Changing a nanobody against a Moabitevirus protein

The target is a DNA-binding domain-containing protein from Moabitevirus.

Target sequence: MNSFAGKLAIEGSFLADELELSVREQDHHFEEYRRHNADVNVLAKRQREIMHLHGIAECLDRGVLAEEIAYYLDAPVSEIEEKIEKIKSFK

Starting nanobody, numbered sequentially: QVQLQESGGGLVQPGGSLRLSCAASGFTFSENAMGWFRQAPGKEREFVAASASSDGSTNYADSVKGRFTISTDNAKNTVYLQMNSLNSGDTAVYYCAAALNVYTPGGWRIVPGYWGQGTQVTVSS

Computed backbone of the complex, before any changes:
């Protein structure tokens, strides 16, 4: 079956899992900012924080210890541990 | 399995040059930052140079700026460190690392996740 509708259904089902996860997170962030704040500076600051936490999360996924992360980021271990707990709360 | 293998170390006179190579297997350079660290006897391992594969940006320790150049060859999955104007302070075991580039408010930082076995560089005077 090579109909246009059949190809869309196959592509839709395969992409749906990835797009649904991305759309849900994007929609949530967009609605939150629309309701509370449209300040570009606030959005940019939040994006940088998320990028920072994502980098730490990738380090954790590779088995890098909190003490090592703190050393290479030139930050107190306690600060890194707080961020790790924050990452865990995101799920 | 990720493996990093350094080569090109050796004995060199002060003022001389060496080129280190680090061949990687088990992963693709395009998704990692590559870096060089070194450790002299009795000292802690220190950062030397790094190159981010995403945009080719480089960063150097102050002690090697202007003398060392990091480069990559993605087709060969290899990173190089060209070391010029060597002095006795450069004597160390040099380690290749595959690293994550982590954003901080003070700038991008390199956090190594995989290490090579090291290659000895000795600058004799």
């Amino acid at each position: 079956m090579n109909s246009f509708a059949g190809k869309l259904a196959i592509e839709g089902s395969f992409l749906a899992d990835e797009l649904e996860l991305s759309v849900r997170e994007q929609d949530h962030h967009f609605e939150e900012y629309r309701r509370h704040n449209a300040d570009v500076n606030v959005l940019a600051k939040r994006q940088r924080e998320i990028m920072h936490l994502h980098g730490i999360a990738e380090c954790l996924d590779r088995g890098v210890l909190a003490e090592e992360i703190a050393y290479y980021l030139d930050a107190p271990v306690s600060e890194i541990e707080e961020k790790i707990e924050k990452i865990k709360s995101f799920k | 399995q990720v493996q990093l293998q350094e080569s090109g170390g050796g004995l060199v006179q002060p003022g001389g040059s060496l080129r280190l190579s680090c061949a990687a297997s088990g992963f693709t350079f395009s998704e990692n930052a590559m870096g060089w660290f070194r450790q002299a006897p009795g000292k802690e391992r220190e950062f030397v140079a790094a190159s981010a594969s995403s945009d080719g940006s480089t960063n150097y320790a102050d002690s090697v700026k202007g003398r060392f150049t990091i480069s990559t060859d993605n087709a060969k999955n290899t990173v190089y460190l060209q070391m010029n104007s060597l002095n006795s302070g450069d004597t160390a075991v040099y380690y290749c690392a595959a690293a994550l580039n982590v954003y901080t408010p003070g700038g991008w930082r390199i956090v190594p996740g995989y290490w090579g076995q090291g290659t000895q560089v000795t600058v004799s005077s």

Nothing here was measured: every structure and outcome is a computed prediction.

The first candidate is R109F, in the binder's CDR3 loop. Its predicted grip on the target is far looser than before. R109 hydrogen-bonds to the backbone of target Y72 and lies against L73, while the variant has no reliable placement. A rigid, uncharged ring is probably a poor substitute for a flexible, positively charged chain here.

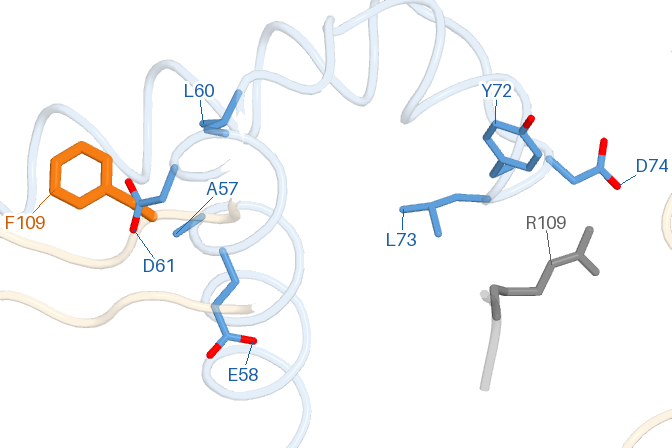
R109F overlaid on the earlier pose near target Y72 and L73, with the old side chain gray, the new one orange and target residues blue. Throughout, dashed lines are the polar contacts of just the one model drawn; the discussion ignores those that don't recur across predictions.

For T104E, also in CDR3, the binding prediction is a loss. Threonine rests against target H52 and L73, and with glutamate the complex becomes uncertain. A negative charge may be unwelcome beside the greasy leucine.

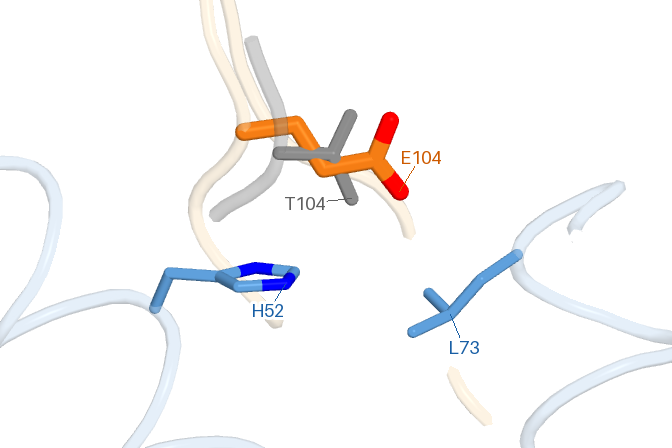
T104E with target H52 and L73.

Next, D55S+Y103D makes the modelled interaction much stronger, and this becomes the working design. Binder position 55, in CDR2, has no lasting contact either way. In CDR3, aspartate gives up tyrosine's packing against target R48, M51 and H52 but keeps the backbone hydrogen bond to H52. Elsewhere, binder E31 gains a salt bridge to target R62, and binder R45 a backbone hydrogen bond to Y71. Binder N32 loses its bond to R62, while T104 and W108 ease off target L73 and M51. The nanobody may be settling differently, but neither change can be credited alone.

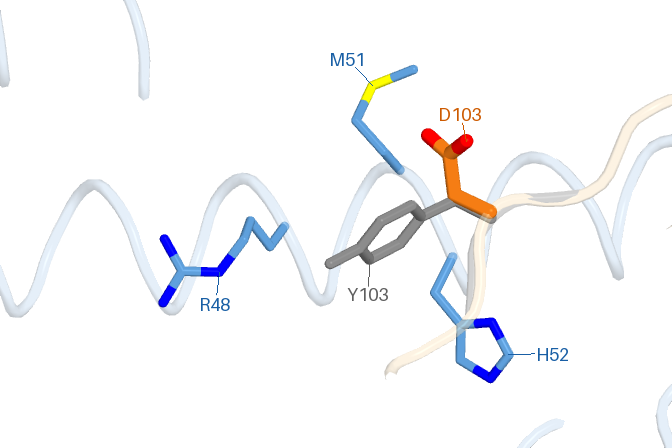
Y103D with target R48, M51 and H52.

L100V, in CDR3, is predicted to enhance affinity and is carried forward. Valine keeps leucine's contacts with target E58, C59 and R62 and adds G55, suggesting that a shorter side chain sits more snugly against this helix. Binder N32 regains its bond to R62 as E31 loses the salt bridge, and binder V111 trades target V64 for I69.

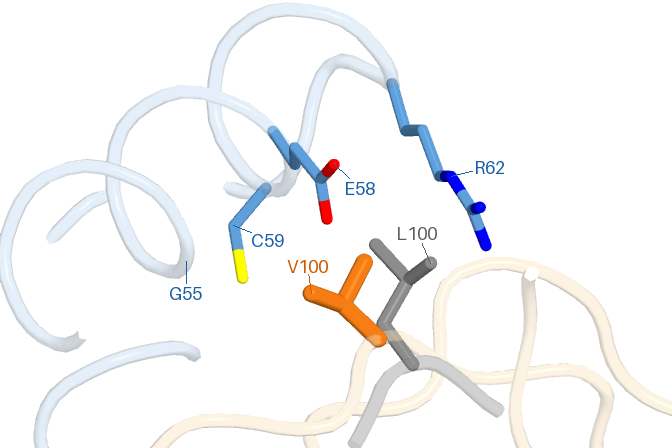
L100V with target G55, E58, C59 and R62.

With F27I+G113S, the computed association is favored over the working design, so both changes stay. In CDR1, F27 only brushes target R62, and isoleucine makes no consistent contact. In CDR3, glycine grazes target V64, whereas serine leans on R62 and hydrogen-bonds to it. Binder E31 also gains a backbone bond to R62. These additions might help, though the two changes are not separated.

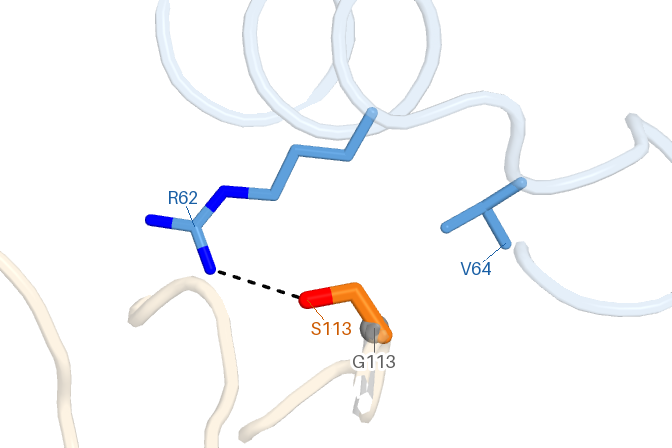
G113S with target R62 and V64.

V100L is predicted to be a far worse binder than the working design. Restoring leucine replaces valine's fit against target G55, E58, C59 and R62 with no dependable arrangement. Both comparisons at this position favor the smaller residue, and the wider gap now suggests that the intervening changes leave less room.

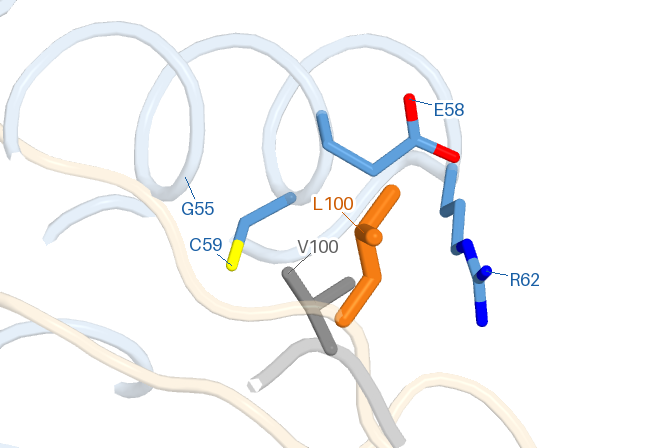
V100L overlaid on the earlier pose with target G55, E58, C59 and R62.

The modelled grip of T104I+R109K is about as tight as before, so the working design stands. Isoleucine, like threonine by now, only skims target H52 and L73. Lysine keeps the packing on L73 without arginine's hydrogen bond to the Y72 backbone. That bond appears dispensable, at least in this pairing.

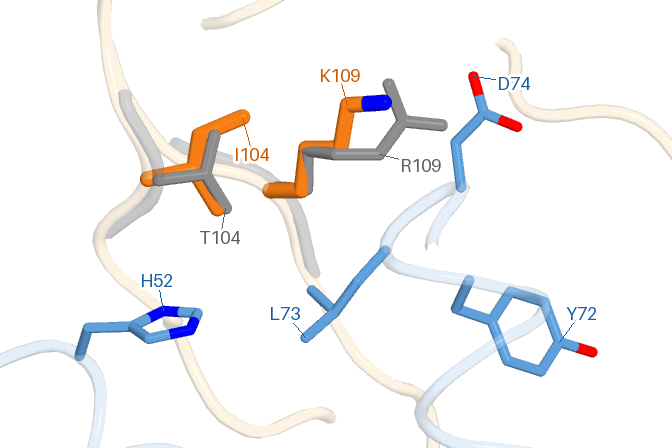
T104I+R109K with target H52, Y72, L73 and D74.

For V102K+T104H, both in CDR3, the binding prediction is a large loss. V102 sits against target G55 and L73, with T104 at the fringe, and the variant finds no convincing pose. Forcing a long, charged lysine onto that nonpolar patch is a plausible cause, but histidine may contribute.

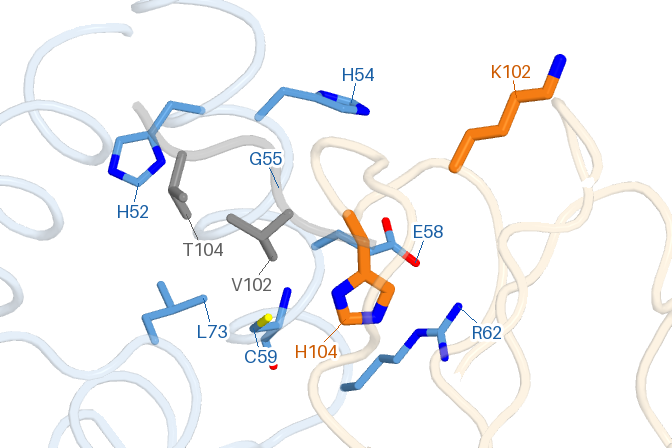
V102K+T104H overlaid on the earlier pose near target H52, G55 and L73.

W108Y+V111T, again in CDR3, makes the predicted interaction much weaker, and its geometry is unclear. W108 has no regular contact at this stage, while V111 nestles among target C59, I69, Y72 and L73. Threonine has nearly valine's shape but brings a hydroxyl into this hydrophobic cluster. That makes it the likelier cause, although it is not tested alone.

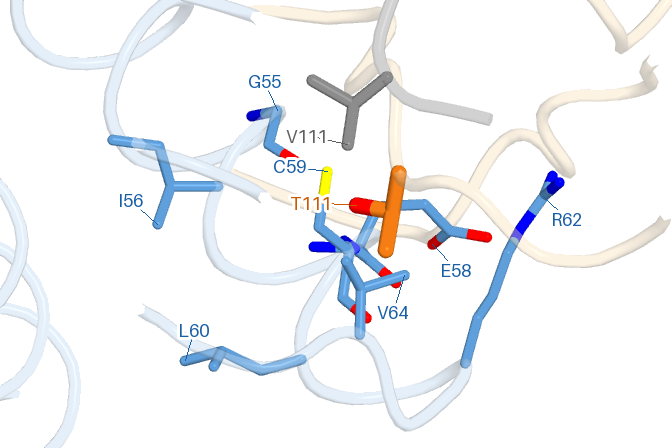
V111T overlaid on the earlier pose near target C59, R62 and V64.

E31S+Y114W is predicted to preserve affinity and is not adopted. In CDR1, serine keeps the bond to target R62, understandably for a bond made through the backbone. In CDR3, tryptophan presses on R62 where tyrosine hardly reaches it, with no net benefit for the pair.

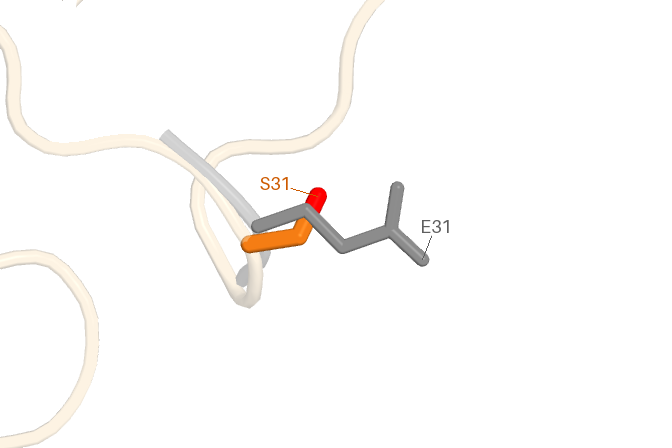
E31S, with no target residue close enough to be drawn.

With D103Y+R109K, the computed association is on par with the working design, which is retained. The restored tyrosine packs against target R48 and M51 and keeps the backbone bond to H52. Lysine stays on target L73 and bonds to its backbone instead of Y72's. Binder W108 and Y114 also pick up target M51 and R62, respectively. More contacts bring no evident gain, and aspartate at 103 looks optional despite arriving with a large improvement.

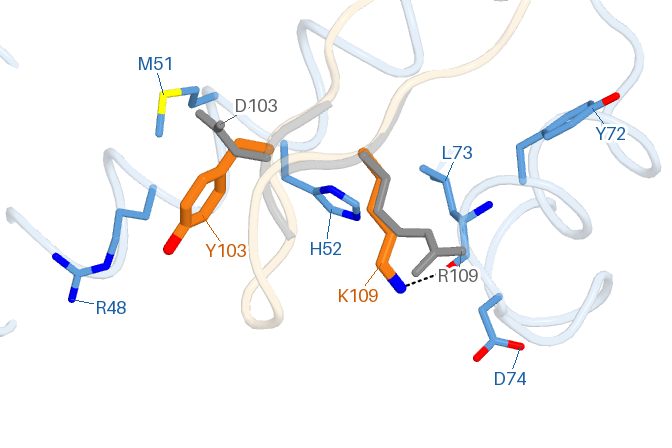
D103Y+R109K with target R48, M51, H52, Y72, L73 and D74.

S113I is predicted to be about as good a binder as the working design and is set aside. Isoleucine still touches target R62 but cannot make serine's hydrogen bond. Binder V100 loses R62, and V111 shifts from target I69 to V64. The serine hydroxyl therefore seems unnecessary.

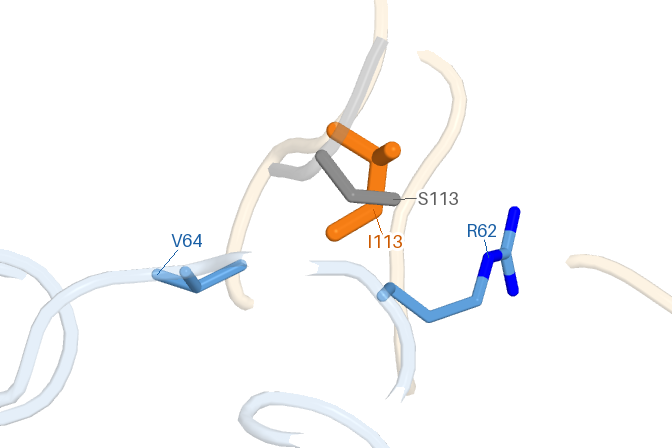
S113I with target R62 and V64.

The predicted grip of D103G+P112L is far looser than before. D103 supplies the backbone bond to target H52 and P112 rests on Y72, but the variant cannot be placed with confidence. Adding glycine and removing proline both free the backbone, so either could unsettle CDR3.

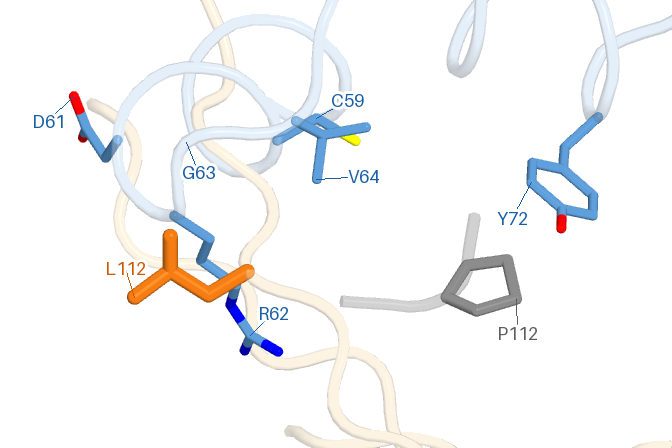
P112L overlaid on the earlier pose near target R62, V64 and Y72.

For V111W, the binding prediction is a large loss, with no well-defined complex. Tryptophan is hydrophobic, but it is probably too bulky for valine's niche among target C59, I69, Y72 and L73.

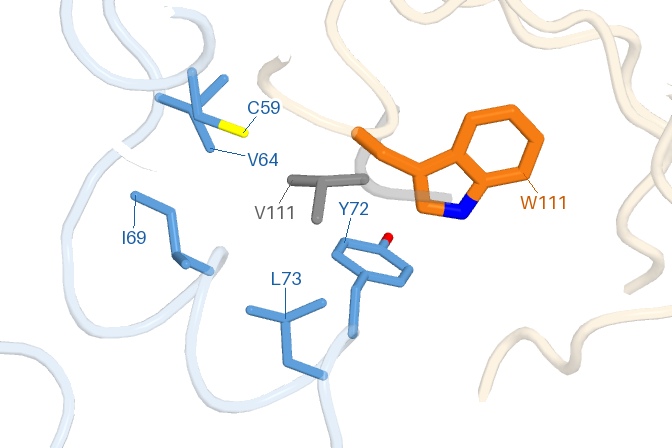
V111W overlaid on the earlier pose with target C59, V64, I69, Y72 and L73.

N32Q+D103M makes the modelled interaction much weaker and leaves the pose in doubt. In the working design, N32 in CDR1 hydrogen-bonds to target R62, and D103 to H52 through the backbone. Glutamine's extra carbon may misplace its amide, or methionine may disturb the loop; the contacts do not tell us which.

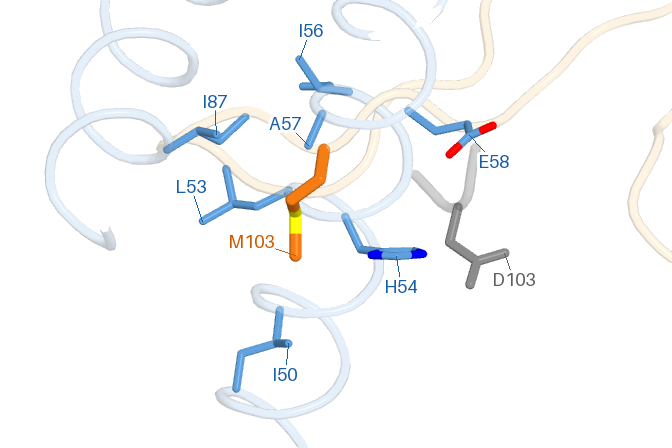
D103M overlaid on the earlier pose near target I50, L53 and H54.

V111Y is predicted to reduce affinity sharply, again without a trustworthy pose. Tyrosine brings both bulk and a hydroxyl to the site formed by target C59, I69, Y72 and L73. Together with the tryptophan and threonine results, this points to a need for something small and nonpolar.

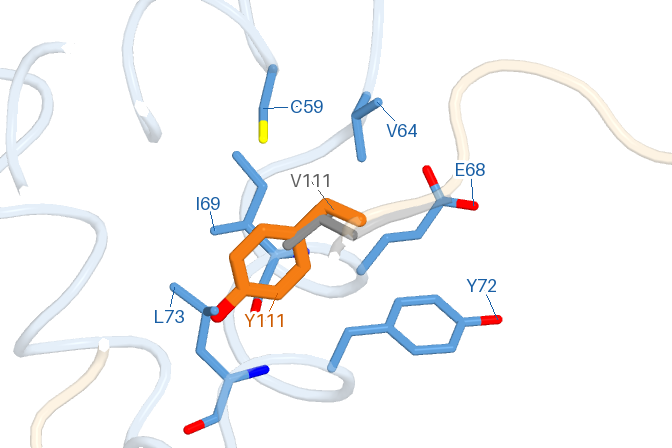
V111Y overlaid on the earlier pose near target C59, I69, Y72 and L73.

With S113F, the computed association is level with the working design, and serine stays. Phenylalanine lies against target R62 without a hydrogen bond. Binder E31 and V100 lose their R62 contacts, while V111 gains target V64. Position 113 seems able to accommodate quite different side chains.

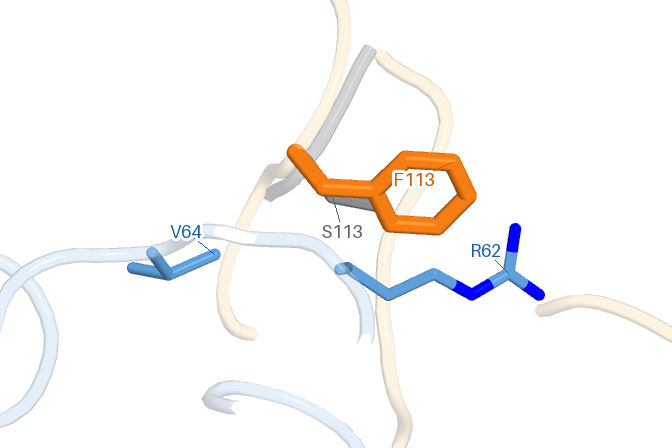
S113F with target R62 and V64.

The best design overall carries F27I+D55S+L100V+Y103D+G113S. It is predicted to bind far better than the starting nanobody, with a confidently modelled interface.

Final sequence: QVQLQESGGGLVQPGGSLRLSCAASGITFSENAMGWFRQAPGKEREFVAASASSSGSTNYADSVKGRFTISTDNAKNTVYLQMNSLNSGDTAVYYCAAAVNVDTPGGWRIVPSYWGQGTQVTVSS

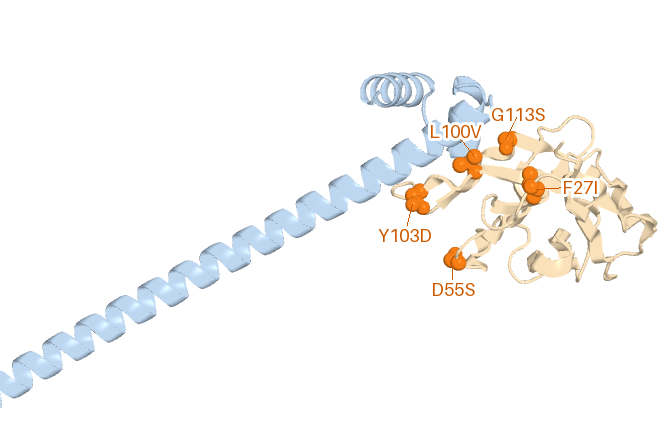
The whole final complex, with the target pale blue, the binder pale orange and side chains that differ from the start as orange spheres.

The predictions favor compact, nonpolar CDR3 side chains against the target's helices. That means valine at binder 100 on target G55, E58, C59 and R62, and at 111 among C59, I69, Y72 and L73. Valine at 102, on G55 and L73, also looks worth keeping. Target Y72 is further enclosed by binder P112 and framework residues F37 and W115, while binder E44 and R45 hydrogen-bond to Y71.

Around this core, the predictions favor a flexible, positive side chain at binder 109, with lysine tolerated in paired changes. Target R62 is hydrogen-bonded by binder E31, N32 and S113, though 113 also accepts isoleucine or phenylalanine. Binder 103 holds target H52 through a backbone bond as either aspartate or tyrosine.

The clearest things to avoid are leucine at binder 100, large aromatics at 111, phenylalanine at 109 and glutamate at 104. Lysine at 102, threonine at 111, and replacing N32 or P112 also look risky, but those predicted losses come only from paired changes.